Target sequence: MPFIKEIHTIEYWTQDDEKSNTSMLGSENRYPIMYLRYFEDSDDHDYTMDTIFKQVSETIKSMDGENPWGLYYNSFLQGDLGRHVATLNFMKNCSEMDEDRSFKEAYEKLFGENS

Starting binder sequence: SLAAAVEEVLRRAGFDPDNLESLLIIEEGDRHIGVQVVRRTPDPNSPLRVVVAIIDRRTHRVLRVQELPN

Computed backbone of the complex, before any changes:
Amino acid sequence: MPFIKEIHTIEYWTQDDEKSNTSMLGSENRYPIMYLRYFEDSDDHDYTMDTIFKQVSETIKSMDGENPWGLYYNSFLQGDLGRHVATLNFMKNCSEMDEDRSFKEAYEKLFGENS
Amino acid sequence: SLAAAVEEVLRRAGFDPDNLESLLIIEEGDRHIGVQVVRRTPDPNSPLRVVVAIIDRRTHRVLRVQELPN
């Protein structure tokens, strides 16, 4: 989803279709709540972040239910804030914002407790 | 909890969770969470109602709620 931070600054974000799990998002507004996280990119973290997001993607796709989740890259690095990667969690209601227990269990099943 | 803080924003803004057009929650740095709430209306000619809020990321207290002008 495009995000405009300031009136005089426009950022373009491209979805990573391979890692994202957004095919269930359609014309119906079943998931009106979006939780956006930005991640700063540094030389020390580029490889680690890719590995982490691959594992997150696999975990989300392994879980029961639809579990919509998107991964996005800043298309041209047009923002001045070091925001290179973003994720969106899509939710039906506010109570889902505090729920990470089933993700943690699924992640540990796939990758182990210390992964 | 963060869910409780967001629900407080909705109540202070006068929005019904069932009528949301969108609710965007943004982690901004290490101190604040930004919230944008847009109310869906059945009348396409009416202006959208937009409320923005700031939540303390650590305590989940609602620091500011402001309805944007139409």

The target is a DUF695 domain-containing protein from Flavobacteriaceae, and the binder is a 70-residue minibinder. The binder's first strand pairs with the backbone of target Pro32, Met34 and Leu36, while its first helix lies against target Tyr35, Cys94 and Met97. Target Arg37 and Arg83 add positive charge to the site. Every structure and outcome here is computed rather than measured.

Each mutant is made from the current lead, the best binder so far, and its mutations are carried forward only where stated.

## Mutant 1

Ile25Ser + Glu28Val alters the binder's first strand, where Ile25 rests against target Tyr35 and Met97 and Glu28 forms a salt bridge with target Arg83. The mutant scores below the starting design. It cannot be placed reliably on the target, perhaps because a small, polar serine leaves a hydrophobic patch uncovered.

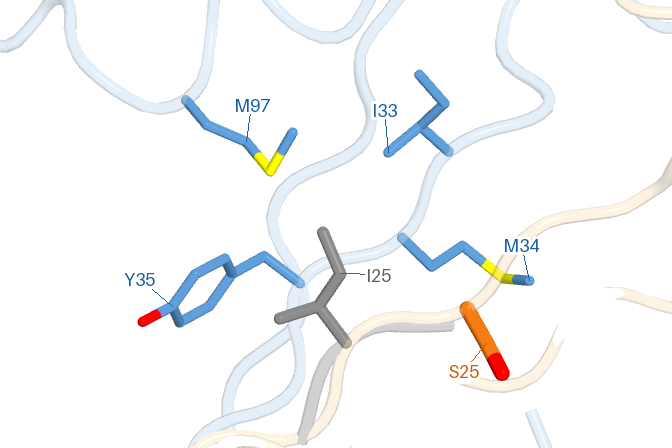
Ile25Ser laid onto the earlier pose near target Tyr35 and Met97, with the old side chain gray, the new one orange and target residues blue. In every panel, a dashed line is a polar contact in that particular model; a bond that most other predictions lack is treated as absent in the text.

## Mutant 2

Ala3Lys + Val6Phe enlarges helix residues that touch target Cys94 and Met97, respectively. The result is a predicted loss. The binding geometry is uncertain, but either larger side chain could crowd the target's helix.

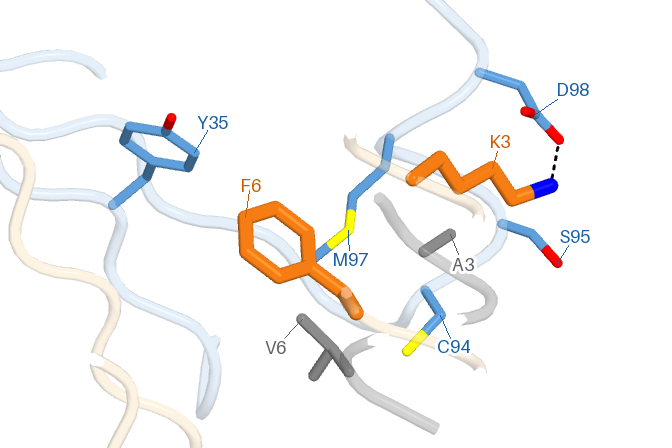
Ala3Lys + Val6Phe beside target Cys94 and Met97.

## Mutant 3

Val6Gln + Glu28Ser replaces the binder's contacts with target Met97 and Arg83 by neutral polar residues. It comes out far behind in the prediction. No dependable pose emerges, and glutamine may be ill suited to the nonpolar surroundings of the helix.

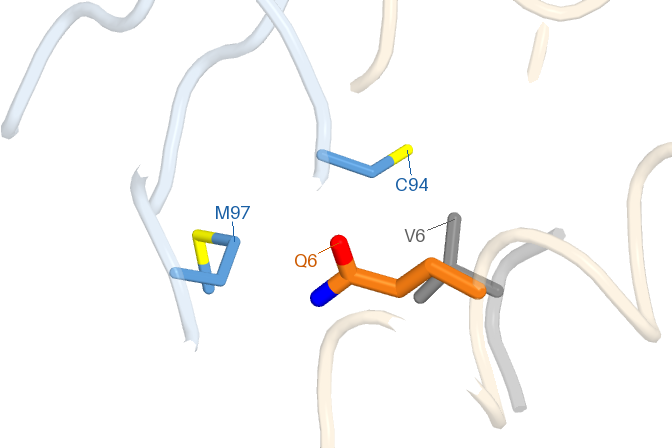
Val6Gln near target Cys94 and Met97.

## Mutant 4

Glu28Asn + Arg40Leu removes the charge paired with target Arg83 and changes a loop residue with no stable target contact. The prediction is essentially unchanged. Binder Asn28 now meets target Tyr38, binder Leu20 reaches target Ile33, and Leu40 stays off the interface. The salt bridge appears replaceable.

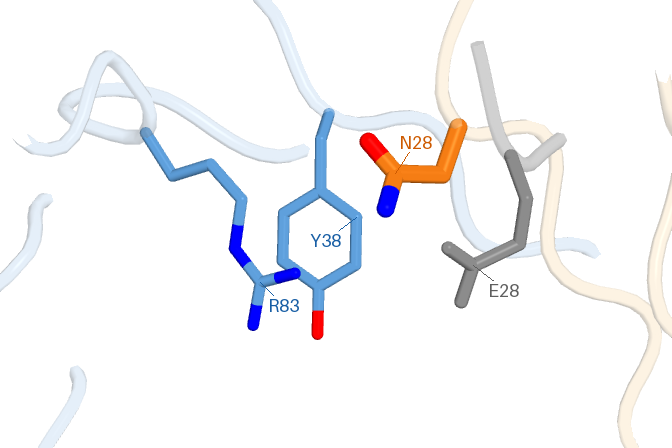
Glu28Asn with target Tyr38 and Arg83.

## Mutant 5

Ile26Asn + Glu27Ile exchanges polar and nonpolar character along the strand. Binder Ile26 lies on target Leu36 and Tyr38, while Glu27 hydrogen-bonds to target Tyr35 and forms a salt bridge with target Arg37. Predicted affinity is lower. With no reliable pose, lost packing and lost polar bonds are both plausible causes.

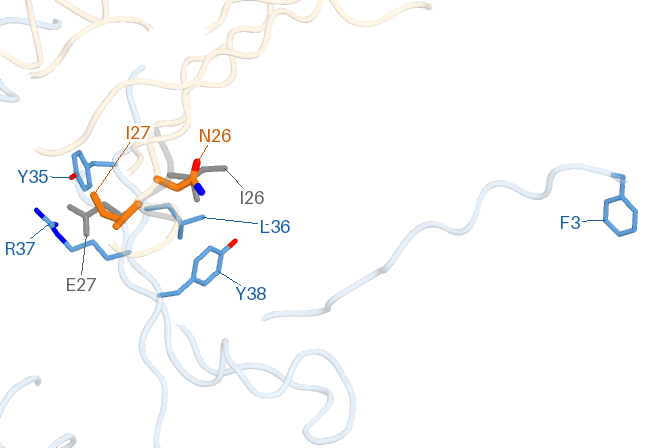
Ile26Asn + Glu27Ile along target Tyr35 through Tyr38.

## Mutant 6

Glu21Val + Ile33Asp changes binder residues that only graze target Pro32 and Tyr35, respectively. It scores below the current lead. Val21 gains a backbone hydrogen bond to target Asn29, but binder Leu2 loses target Met97 and binder Ile26 loses target Tyr38. A charge in the second strand may unsettle nearby packing.

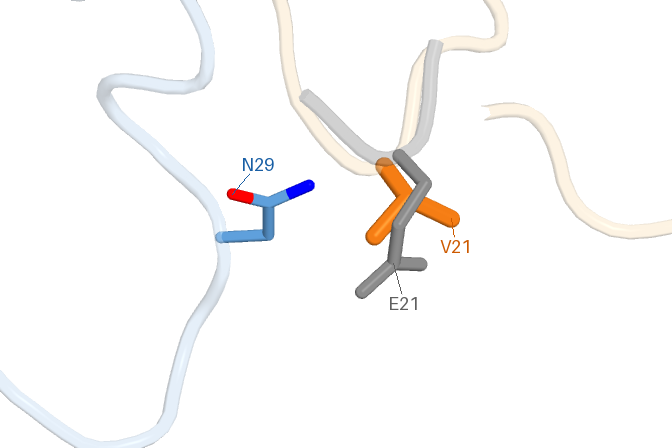
Glu21Val beside target Asn29.

## Mutant 7

Leu23Ile + Ile25Phe varies two strand-pairing residues, the first touching target Ile33 and the second target Tyr35 and Met97. This mutant comes out ahead in the prediction and becomes the current lead. Ile23 keeps the same partners, while Phe25 also reaches target Ile33. Elsewhere, binder Gln66 meets target Pro2 and binder Val6 leaves target Met97. The ring's wider coverage may help, although its effect is not isolated.

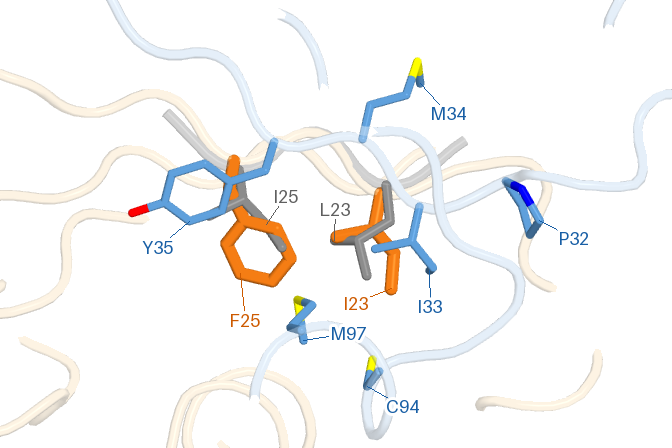
Leu23Ile + Ile25Phe against target Ile33, Tyr35 and Met97.

## Mutant 8

In Glu21Met + Leu24Ile, the old glutamate brushes target Asn29 and Pro32, and the leucine rests on target Met34. A predicted loss follows. Met21 makes a backbone hydrogen bond to target Asn29 and Ile24 retains target Met34, so the contacts do not explain the decline.

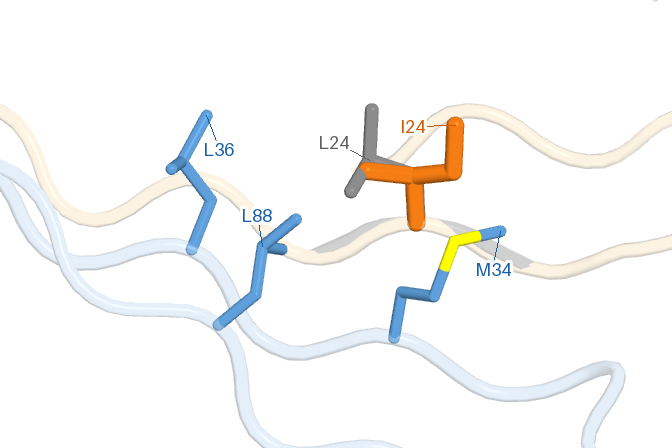
Leu24Ile near target Met34, Leu36 and Leu88.

## Mutant 9

Glu27Trp + Glu28Phe puts aromatic rings in place of one acid bonded to target Tyr35 and Arg37 and another now only skimming target Arg83. It scores far below the current lead. The model finds no convincing placement, probably because bulky, uncharged rings complement this basic region poorly.

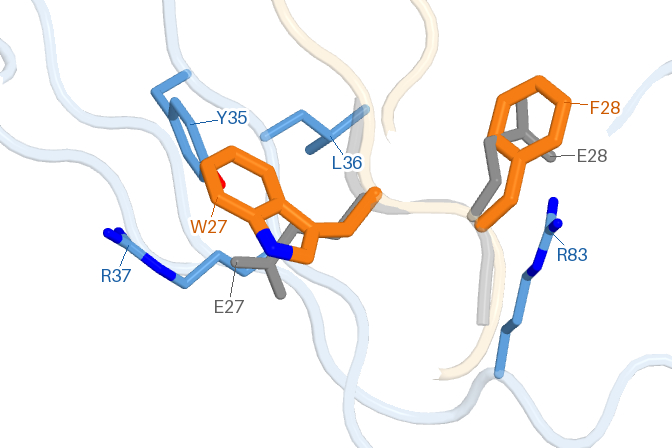
Glu27Trp + Glu28Phe laid onto the earlier pose near target Tyr35, Arg37 and Arg83.

## Mutant 10

Ser22Leu + Ile26Glu changes a serine in marginal contact with target Pro32 and Met34 and an isoleucine lying on target Leu36 and Tyr38. Predicted affinity is about the same. Leu22 settles against target Met34, while Glu26 keeps both partners and hydrogen-bonds to target Tyr38. Glutamate's methylene groups may stand in for isoleucine.

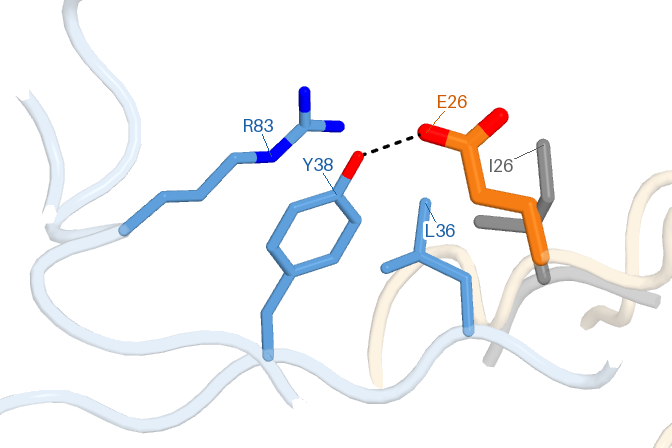
Ile26Glu with target Leu36, Tyr38 and Arg83.

## Mutant 11

Ser22Glu + Phe25Leu changes the same serine and the ring covering target Ile33, Tyr35 and Met97. It scores about level with the current lead. Glu22 touches target Met34, and Leu25 gives up target Ile33. New contacts from the binder's helix to target Cys94, Met97 and Asp98 may compensate.

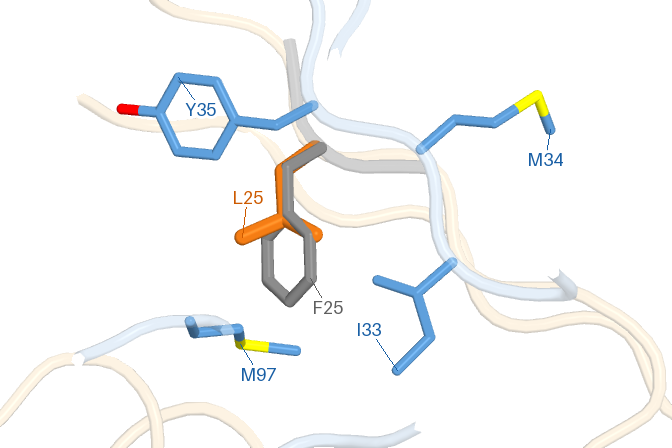
Phe25Leu near target Ile33, Tyr35 and Met97.

## Mutant 12

Arg64Pro + Leu68Tyr alters residues near the binder's C-terminus that touch target Phe3 and Ile4, respectively. The mutant comes out behind in the prediction. Neither replacement holds a contact, and binder Gln66 loses target Pro2. Proline lacks a backbone amide hydrogen and may distort the fourth strand.

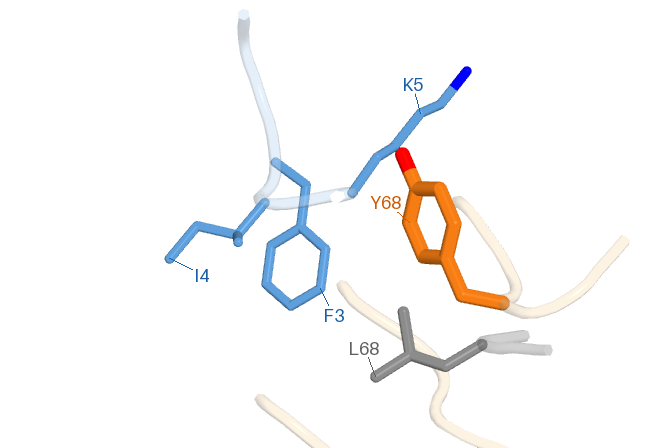
Leu68Tyr near target Phe3, Ile4 and Lys5.

## Mutant 13

His32Leu + Val37Arg changes two residues of the binder's second strand, neither in lasting contact with the target. Predicted affinity is higher, and both mutations join the current lead. Binder Leu32 now leans on target Tyr35, whereas binder Arg37 stays off the interface. Binder Ser22 engages target Pro32, and binder Glu28 regains its salt bridge. Added hydrophobic cover for the tyrosine is a likely reason, though neither mutation is tested alone.

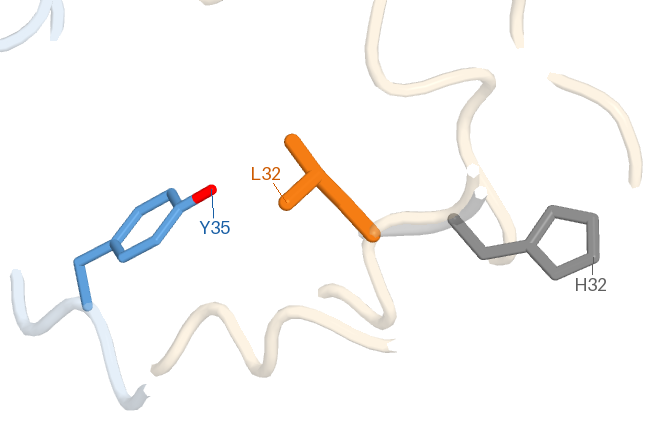
His32Leu beside target Tyr35, with the old binder laid onto the new pose.

## Mutant 14

Phe25Ile + Pro47Glu replaces the ring, which now spans target Ile33, Tyr35, Cys94 and Met97, and a loop proline outside the interface. There is no clear predicted change. Of those partners Ile25 keeps only Tyr35, but binder Leu2, Ala3 and Val6 gain contacts with target Tyr35, Asp98 and Met97, possibly offsetting the smaller side chain.

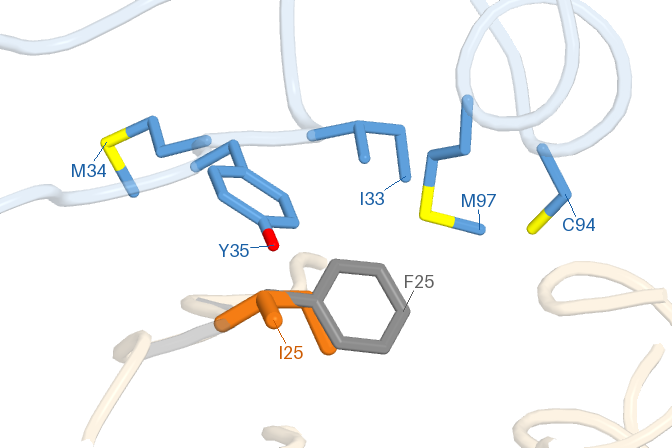
Phe25Ile near target Ile33, Tyr35, Cys94 and Met97.

## Mutant 15

Val9Ala + Ile23Leu shortens a helix residue with no regular target partner and reshapes the side chain on target Ile33. It roughly ties with the current lead. Leu23 preserves both packing and backbone bonds, suggesting that either isomer fits.

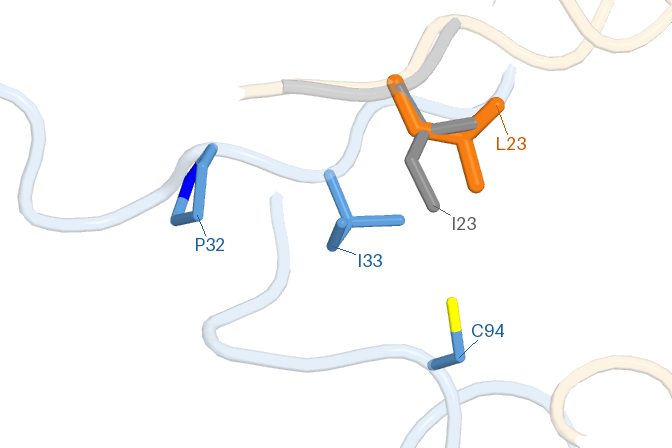
Ile23Leu with target Pro32, Ile33 and Cys94.

## Mutant 16

Ile23Leu + Phe25Ile restores the starting residues at two positions that together cover target Ile33, Tyr35, Cys94 and Met97. The pair gives a predicted gain and becomes the current lead. Leu23 reaches target Met97 as well as Ile33, Ile25 and binder Leu2 rest on target Tyr35, and the backbone of binder Ala3 bonds to target Asp98. Each mutation appeared earlier in a neutral mutant, so their shapes may work together, with leucine filling space the ring vacates.

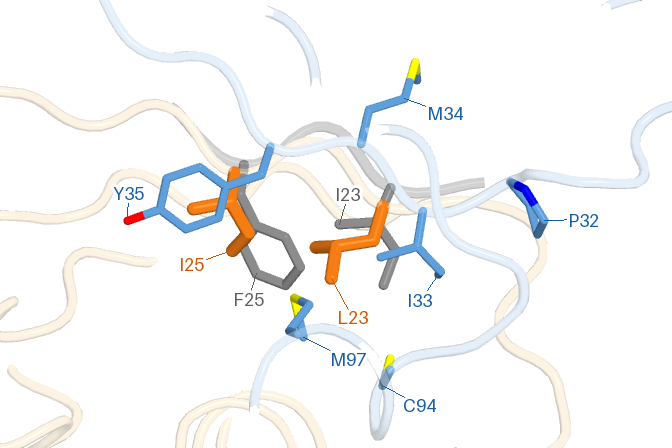
Ile23Leu + Phe25Ile against target Ile33, Tyr35 and Met97.

## Mutant 17

Ile25Val + His60Arg trims the side chain on target Tyr35 and replaces a loop histidine that grazes target Asp98. Predicted affinity is much lower. Val25 keeps the same partners and Arg60 holds none. Binder Leu2 and Leu23 lose target Met97 while other helix contacts form. The packing may have shifted unfavorably, but the contacts hardly explain so large a loss.

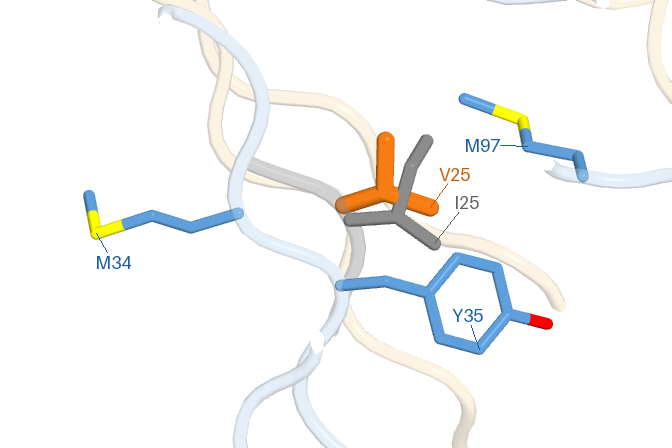
Ile25Val near target Met34, Tyr35 and Met97.

## Mutant 18

Ile25Phe + Glu27Pro changes two residues touching target Tyr35, the glutamate also bonding to target Arg37 and the Leu36 backbone. It comes out far behind in the prediction. Phe25 reaches target Ile33, but Pro27 loses the salt bridge and hydrogen bonds. Because phenylalanine was tolerated earlier, the likelier cause is proline, which cannot donate a backbone hydrogen bond.

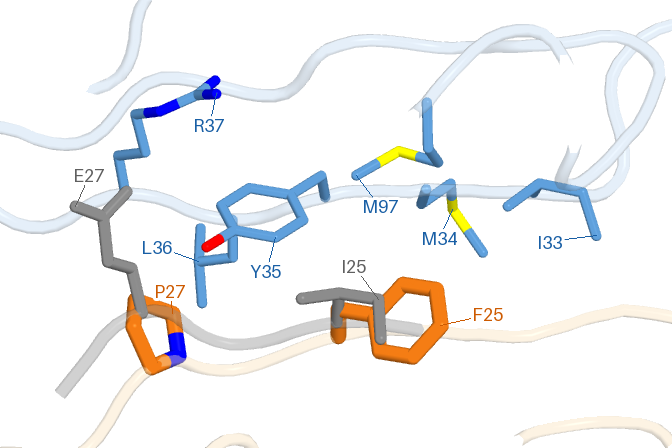
Ile25Phe + Glu27Pro along target Ile33 through Arg37.

## The final design

The best design overall is mutant 16: SLAAAVEEVLRRAGFDPDNLESLLIIEEGDRLIGVQRVRRTPDPNSPLRVVVAIIDRRTHRVLRVQELPN

It scores far above the starting design, with a confidently predicted interface. Because positions 23 and 25 have reverted, the only net change is His32Leu + Val37Arg.

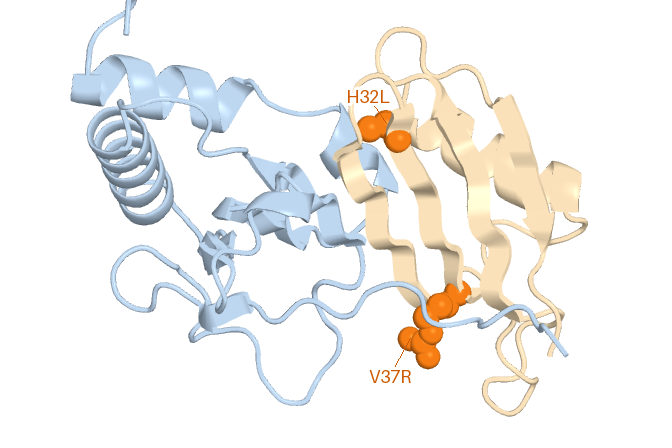
The final complex, with the target pale blue, the binder pale orange and side chains that differ from the start as orange spheres.

## What the target wants from a binder

The predictions favor a regular strand whose positions 23, 25 and 27 pair with the backbone of target Pro32, Met34 and Leu36. Binder positions 23 and 25 suit hydrophobic side chains facing target Ile33, Tyr35 and Met97. Leu23 with Ile25 does best in the final setting, though phenylalanine and leucine are also accommodated at 25. Binder Glu27 complements target Tyr35 and Arg37, and every mutant replacing it falls behind, always alongside a second mutation.

Around this core, the favored binder has Leu2 and a small Ala3 against the target's helix, Leu24 on target Met34, and Leu32 on target Tyr35, the last introduced together with binder Arg37. Binder positions 22, 26 and 28 look more permissive, accepting leucine or glutamate at 22, glutamate at 26 and asparagine at 28.

As far as paired mutations can show, the predictions disfavor proline in the binder's strands, serine or valine at 25, aromatic rings replacing the acids at 27 and 28, aspartate at 33, and larger side chains at helix positions 3 and 6.